Editing a helical minibinder against a pullulanase all-beta domain-containing protein

The target, a pullulanase all-beta domain-containing protein from the Terrabacteria group, is modelled with this sequence: MDLLAHAVVLTSQGIPFLYGGEELLRTKGGNHNSYNAGDSVNRIEWARKAKYREVFDYFKGLLKLRREHPAFRMTTAEQVRKQLVFLPSPKGTVAFLLVGHANGDPWDSILVAYNQTKSSQSIILPDPGRWVVVVNDKQAGTSPVKEGAFVHGDAVLPPLSVMVLFR

The starting binder, 72 residues in three helices, is: SEDDNDYVEILLRFLRQGGISLRSLLRKVQRKMRDLEFFMEEDPDDEDARELLEVFEEDVEVYKRILKILEA

Modelled complex:
């Protein structure tokens, strides 16, 4: 049973990594469903590796976030029960908070949201203050994203994307 | 135990709200692992890529165990 407890904590943190790269591949690749293994143009190793490098850098940013922020590495059921709070969210989305300097994290509150739908979805922020976006559909890491880093009231998630905000 | 039930409930709520099956999640992780292995062919000494692959390998083992329990 301790293994299942550990699994839930890892699973809650593993899911941002799964969604974060998929939108980049769809928007950057252009032709996500017609790759032909026999085509030498599609098999030019330089072009393929350049396309996937942005996705790989995105995953490195998510890894940096997980590495530097203990809130994503809670290890007990009691911590998760006390410090992970699900928020109301549209169907096909998931939103939750990590509250109260979760697991000793320097950030007071972290909001994680996923949009599994093919349309933009809005998540209502739990308070009227300013939230700082560190993960969106284009960037991932521990610093504010280049565009749209400061939001109030709601967060608008592009299709098939993840967002991580803190305050 | 009560703690075990809380963890399973959190996972099930997450999957339900997201419209995600655990099998779909497992397949997505396995696809990402293969993508990482491809990128590592260019830079086999990339420690971040290696650590990320290890995280995904752990997740896969966990999801398989949970699937076995839920589908038994």

The binder's first helix lies along target Ala77, Val80 and Arg81 and reaches strand residues Phe86 and Val94. Its second and third helices cover target Phe17, Leu18, Phe56, Phe59 and Leu63, bordered by the positive charges of Lys49, Lys60 and Arg67.

Every structure and outcome here comes from computation, and no affinity has been measured. Each variant edits the best binder so far, called the parent sequence, and is compared with it.

1. True or false: p.Arg31Gln would favor binding to the target. Result: False; predicted binding is essentially unaffected. Neither arginine nor glutamine at this helix 2 position keeps a lasting hold on the target, so removing the charge presumably costs little. The parent sequence stays.

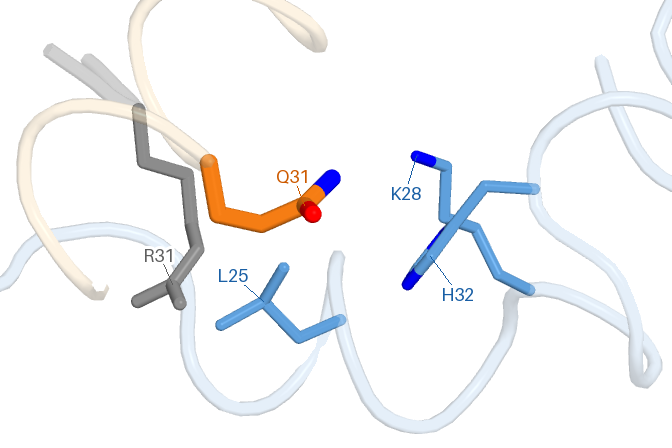
Binder edit p.Arg31Gln near target Leu25, Lys28 and His32, with the old side chain gray, the new one orange and target residues blue. In every panel, a dashed line is a polar contact in that particular model; the text counts only contacts that most of the models share.

2. What is the predicted effect of p.Phe38Met/p.Asp59Asn on binding? Result: Positive. In helix 2, methionine brushes target Tyr52, where phenylalanine had no stable partner. In helix 3, residue 59 grazes target Leu10 and Thr11 instead of Leu10 and Gly14, and the binder repositions. An uncharged amide may suit this largely nonpolar spot, but either edit could be responsible. Both are carried forward.

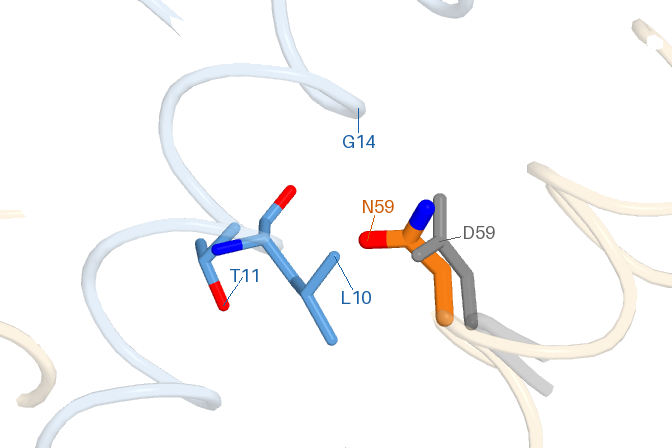
Binder edit p.Asp59Asn with target Leu10, Thr11 and Gly14.

3. What would you expect p.Glu58Arg/p.Tyr63Gln to do to binding strength, if anything? Result: Probably nothing. These helix 3 positions give up a light touch on target Leu10 and packing against target Thr11, respectively. As the binder moves, its Tyr7 leaves target Val8 for Gln13, Leu84 and Phe86, perhaps compensating. Neither edit is kept.

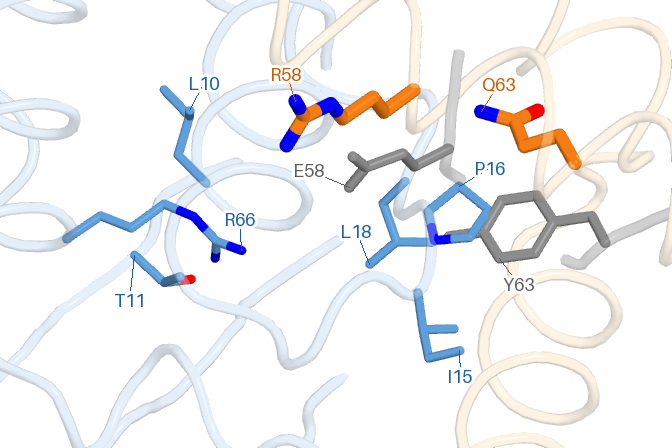
Binder edits p.Tyr63Gln and p.Glu58Arg with target Leu10, Thr11, Ile15 and Arg66.

4. True or false: p.Gly18Ala/p.Lys32Glu/p.Phe39His/p.Leu52Lys would favor binding. Result: False; the prediction is weaker binding. The variant cannot be placed reliably, so only the old contacts inform us. Binder Gly18 and Phe39 were marginal, Lys32 lay against target Leu18, Glu22 and Phe59, and Leu52 against target Phe17 and Phe59. Forcing lysine's charge between aromatic rings is a plausible cause, though not an isolated one. The parent sequence stands.

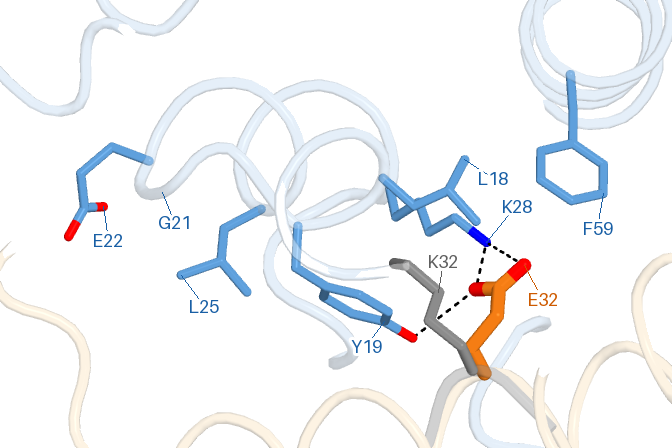
Binder edit p.Lys32Glu with target Leu18, Glu22 and Phe59.

5. What, does p.Leu25Ser/p.Arg65Gln do to modelled binding? Result: Neutral. In helix 2, serine exchanges leucine's packing against target Leu18 for a hydrogen bond to target Tyr19. In helix 3, glutamine lets go of target Leu3. New hydrogen bonds from binder Gln17 and Gly19 to target Ser89 and Gln116 may balance the losses. The edits are dropped.

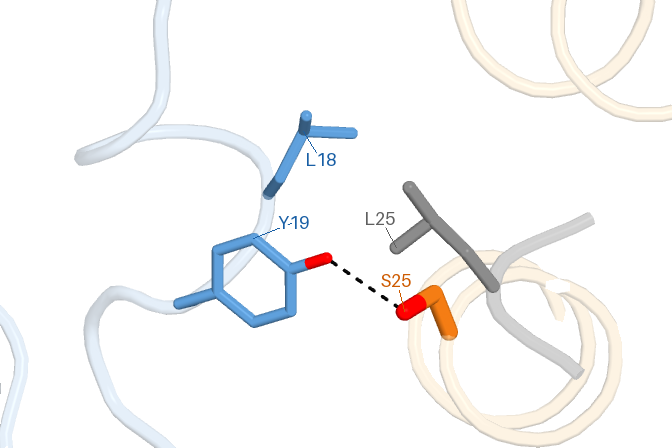
Binder edit p.Leu25Ser with target Leu18 and Tyr19.

6. How would you expect p.Gly18Ala/p.Glu42Asp to change binding, if at all? Result: Probably strengthen it. At the end of helix 1, alanine adds a faint contact with target Gly92 to those with Val94 and Gln116. Asp42 just reaches target Lys49, which glutamate did not, and binder Val62 gains target Leu10. Alanine may also steady the helix, but the edits' shares are unknown. This becomes the parent sequence.

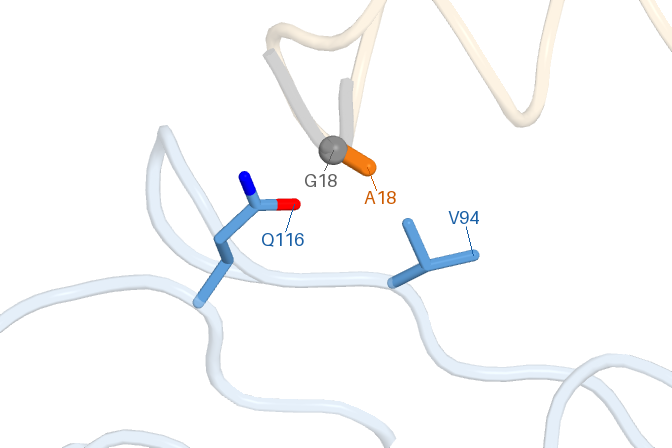
Binder edit p.Gly18Ala with target Val94 and Gln116.

7. True or false: p.Ala18Leu/p.Asp48Met/p.Glu51Tyr/p.Tyr63Gln would favor binding. Result: False; computed binding weakens. Leu18 presses against target Thr93 and Val94, while Gln63 loses tyrosine's slight contacts. In helix 3, Met48 and Tyr51 both meet target Leu63, but neither can form the salt bridges their acidic predecessors made to target Arg67. Losing both together may matter, as may the extra bulk at 18, since the binder shifts. Nothing is retained.

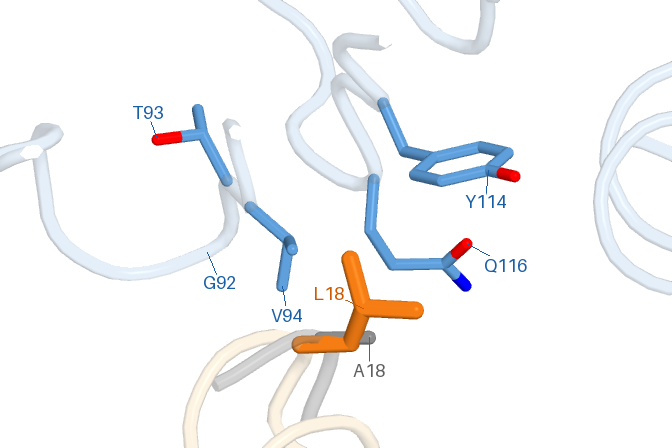
Binder edit p.Ala18Leu with target Gly92, Thr93 and Val94, the old binder superposed on the new pose.

8. What effect is predicted for p.Val29Ile/p.Glu51Met? Result: Negative. Isoleucine in helix 2 skims target Leu18, just as valine did. Methionine only grazes target Leu63 and Arg67, where glutamate packed and formed a salt bridge. Binder Val62 and Arg65 also lose target Leu10 and Leu3. Helix 3 may be less well seated, but neither edit can be singled out. The parent sequence remains.

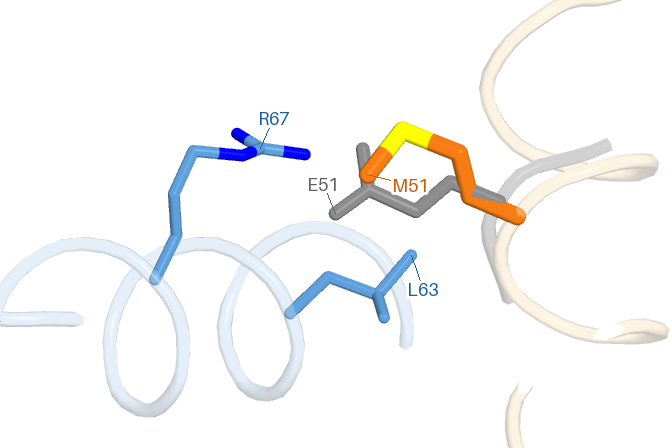
Binder edit p.Glu51Met with target Leu63 and Arg67.

9. What do you expect p.Arg13Tyr/p.Ala18Pro/p.Phe56Asp/p.Glu58Arg to do to binding? Result: Probably weaken it. Tyr13 keeps target Phe86, adds Val80 and hydrogen-bonds to the Leu84 backbone. However, binder positions 18, 56 and 58 all disengage, and the binder moves. Replacing the ring that lay against target Phe17 with a charge could be costly, and proline may distort the end of helix 1. All are discarded.

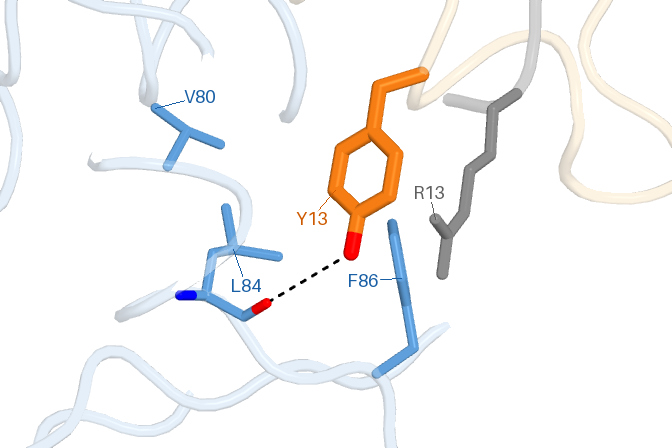
Binder edit p.Arg13Tyr with target Val80, Leu84 and Phe86, the old binder overlaid on the new pose.

10. True or false: p.Phe14Tyr/p.Leu36Lys/p.Glu51Arg/p.Leu52Ala would favor binding. Result: False; predicted binding is far weaker, and no trustworthy arrangement emerges. Binder Phe14 sat among target Ile15, Phe86, Val94 and Tyr114, Leu36 against target Phe56, and Leu52 against target Phe17 and Phe59. The edits make these nonpolar contacts more polar or smaller, and put a positive charge where Glu51 paired with target Arg67. Several penalties may add up. The parent sequence is unchanged.

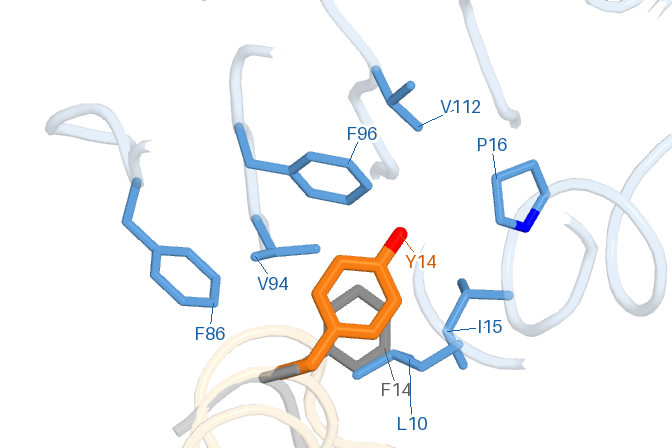
Binder edit p.Phe14Tyr with target Ile15, Phe86, Val94 and Phe96.

11. How does p.Lys28Ala affect computed binding? Result: Neutral. Alanine in helix 2 still meets target Leu18 but forfeits lysine's salt bridge to target Glu22. Binder Lys32, one turn along, takes over that bridge, which may explain the tolerance. The edit is not adopted.

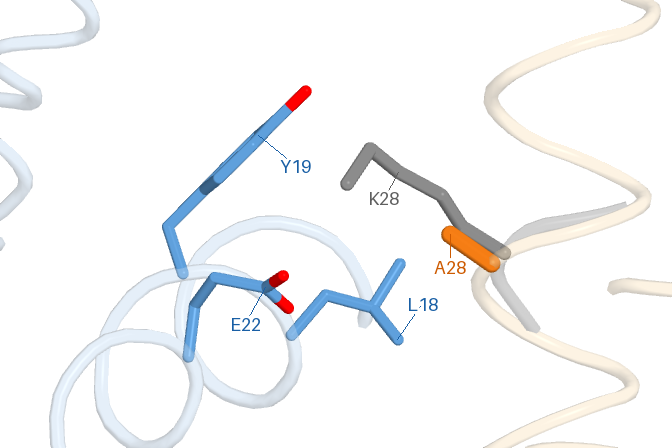
Binder edit p.Lys28Ala with target Leu18, Tyr19 and Glu22.

12. What would you expect p.Asp6Val to do to binding strength, if anything? Result: Probably strengthen it. In the parent sequence, this helix 1 aspartate only brushes target Arg81. Valine nestles against target Ala77, Val80 and Arg81. The spot seems to reward nonpolar packing, even beside an arginine, whose long stem is itself hydrocarbon. Val6 is carried forward.

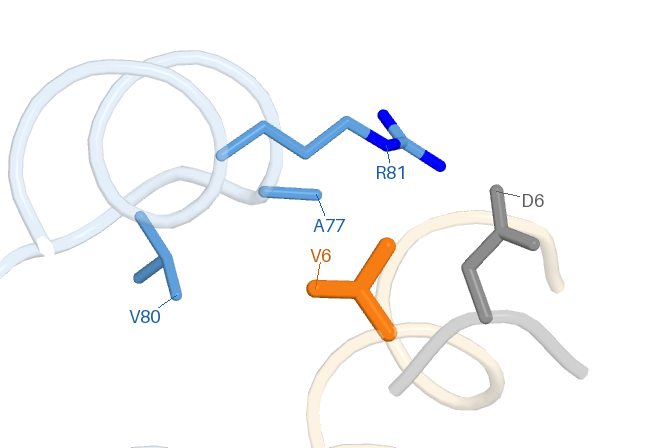
Binder edit p.Asp6Val with target Ala77, Val80 and Arg81.

13. True or false: p.Asp4Glu/p.Phe14Trp/p.Lys32Asp/p.Asp35Asn would favor binding. Result: True, as modelled. The binder resettles, with Trp14 keeping target Val94 and Tyr114 and exchanging Ile15 for Phe17. Asn35 now lies against target Tyr52 and hydrogen-bonds to it, where aspartate had only skimmed target Leu25. Glu4 trades target Leu4 for a faint touch on Met1, and Asp32 retains target Phe59 but loses Leu18 and Tyr19. The larger ring and the new hydrogen bond are plausible contributors, neither tested alone. All four edits enter the parent sequence.

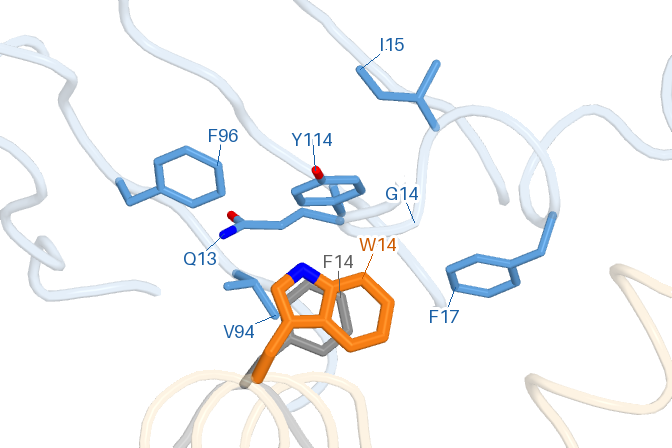
Binder edit p.Phe14Trp with target Ile15, Phe17, Val94 and Tyr114.

14. What is the prediction for p.Val6Ile/p.Glu51Ile? Result: Neutral. Ile6 covers the same target Ala77, Val80 and Arg81 as valine, suggesting that either branched side chain serves. Ile51 keeps target Leu63 without the bridge to Arg67, and the binder adjusts its position. The parent sequence stays.

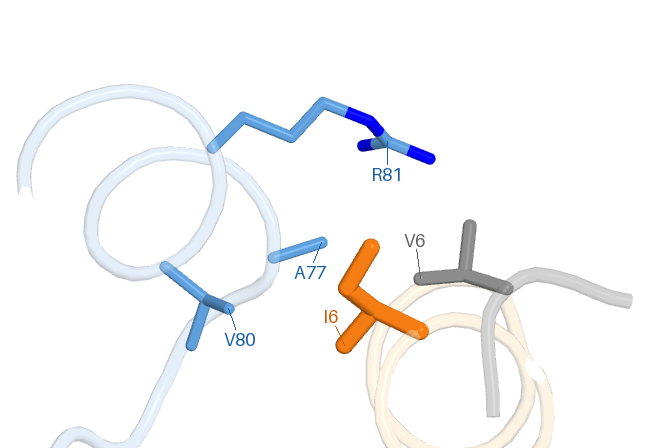
Binder edit p.Val6Ile with target Ala77, Val80 and Arg81, the old binder superposed on the new pose.

15. How do you expect p.Tyr7His/p.Ile10Lys/p.Met38Glu/p.Asp46Ile to affect binding? Result: Probably weaken it. His7 keeps target His6 nearby and gains Thr75, Val80 and a hydrogen bond to the Met74 backbone. Lys10 brings a charge to isoleucine's nonpolar partners, target Val80 and Phe86. Glu38 abandons target Arg48 and Tyr52, while Ile46, in a loop, loses target Phe56 and the salt bridge to Lys60. The misplaced charge and lost contacts may outweigh the gains. None is kept.

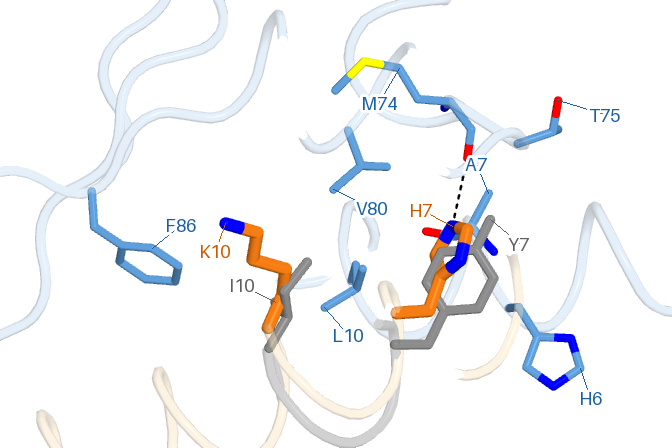
Binder edits p.Tyr7His and p.Ile10Lys with target His6, Met74, Thr75, Val80 and Phe86.

16. True or false: p.Glu2Asn would favor binding. Result: False; predicted binding hardly changes. Glutamate at the start of helix 1 forms a salt bridge with target Arg81, whereas asparagine merely grazes target Ala77. An ion pair at a helix tip is likely exposed to water and worth little. Glu2 remains.

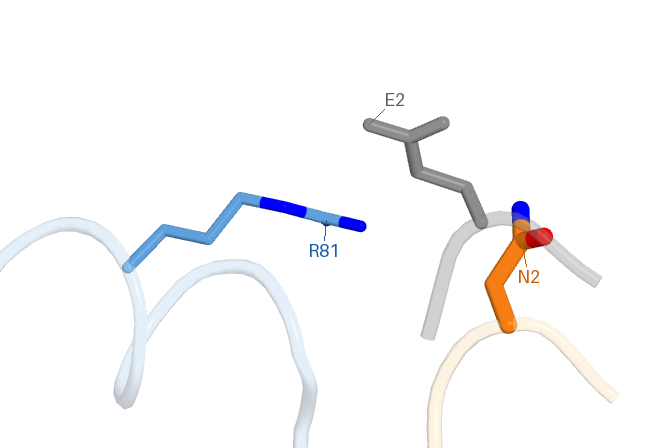
Binder edit p.Glu2Asn with target Arg81.

17. What is the modelled effect of p.Glu51Leu? Result: Neutral. Leucine preserves the contact with target Leu63 and gives up the bridge to Arg67. The binder shifts, bringing its Phe39 to target Lys49 and its Val55 to target Leu10. The bridge thus appears dispensable in this background, which cautions against blaming its loss alone for variants 7, 8 and 10. The edit is set aside.

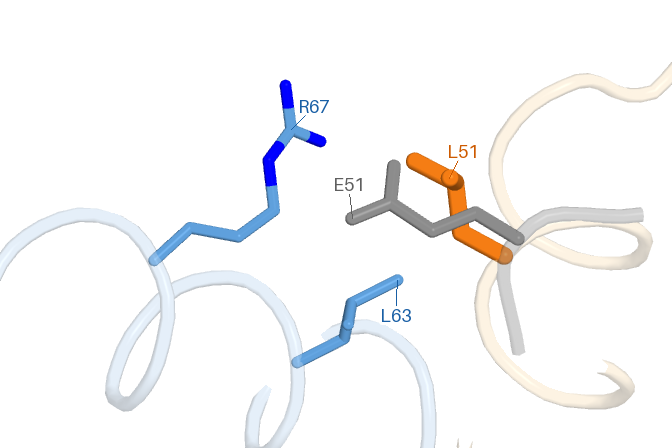
Binder edit p.Glu51Leu with target Leu63 and Arg67, the old binder overlaid on the new pose.

18. What would you expect p.Asp32Glu to do to binding, if anything? Result: Probably strengthen it. Both acids rest against target Phe59. In the adjusted pose, binder Phe39 gains target Tyr52, while binder Met38, Asp42 and Asp46 each lose an interaction. The contacts do not clearly explain the gain, though glutamate's longer reach or greater helix propensity may help. Glu32 also appeared in variant 4, whose decline may therefore lie with other edits. This edit is kept.

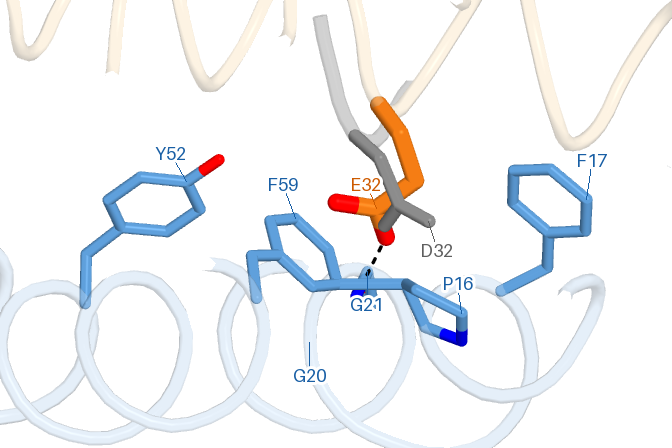
Binder edit p.Asp32Glu with target Phe17, Tyr52 and Phe59.

Variant 18 is the best design overall, with a confidently modelled interface and far stronger predicted binding than the start. It carries p.Asp4Glu/p.Asp6Val/p.Phe14Trp/p.Gly18Ala/p.Lys32Glu/p.Asp35Asn/p.Phe38Met/p.Glu42Asp/p.Asp59Asn.

Its sequence is: SEDENVYVEILLRWLRQAGISLRSLLRKVQREMRNLEMFMEDDPDDEDARELLEVFEENVEVYKRILKILEA

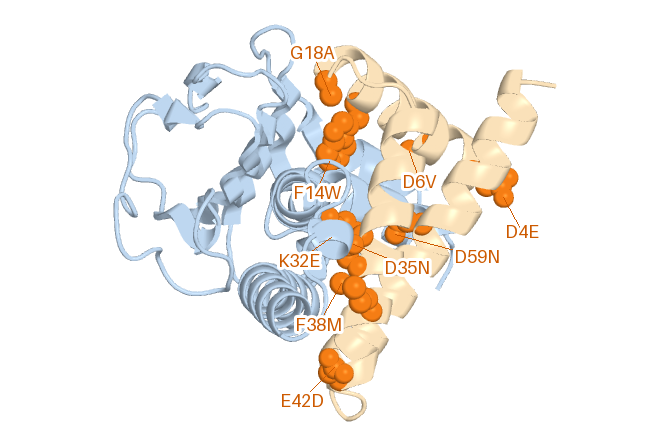
The whole final complex, with the target pale blue, the binder pale orange and side chains that differ from the start as orange spheres.

What does this target want from a binder? The predictions favor a largely nonpolar face on helix 1: valine or isoleucine at 6 against target Ala77, Val80 and Arg81, Ile10 against target Val8 and Phe86, and a large aromatic at 14 against target Val94 and Tyr114. On the other helices, binder Leu36 and Phe39 cover target Phe56, while binder Leu52 and Phe56 cover target Phe59. Glutamate is favored over aspartate at 32, and the neutral amides Asn35 and Asn59 sit beside target Tyr52 and Leu10. Only the changes at 6 and 32 show a predicted gain on their own.

Acidic binder residues at 42, 48 and 51 complement target Lys49, Lys60 and Arg67, although the salt bridges from binder Glu2 and Glu51 can each be lost at little predicted cost. The predictions disfavor variants that put charges at binder positions 10, 36, 52 or 56, shrink Leu52, place leucine or proline at 18, or remove both acids facing target Arg67. Each of those warnings comes from combined edits, so the individual costs remain uncertain.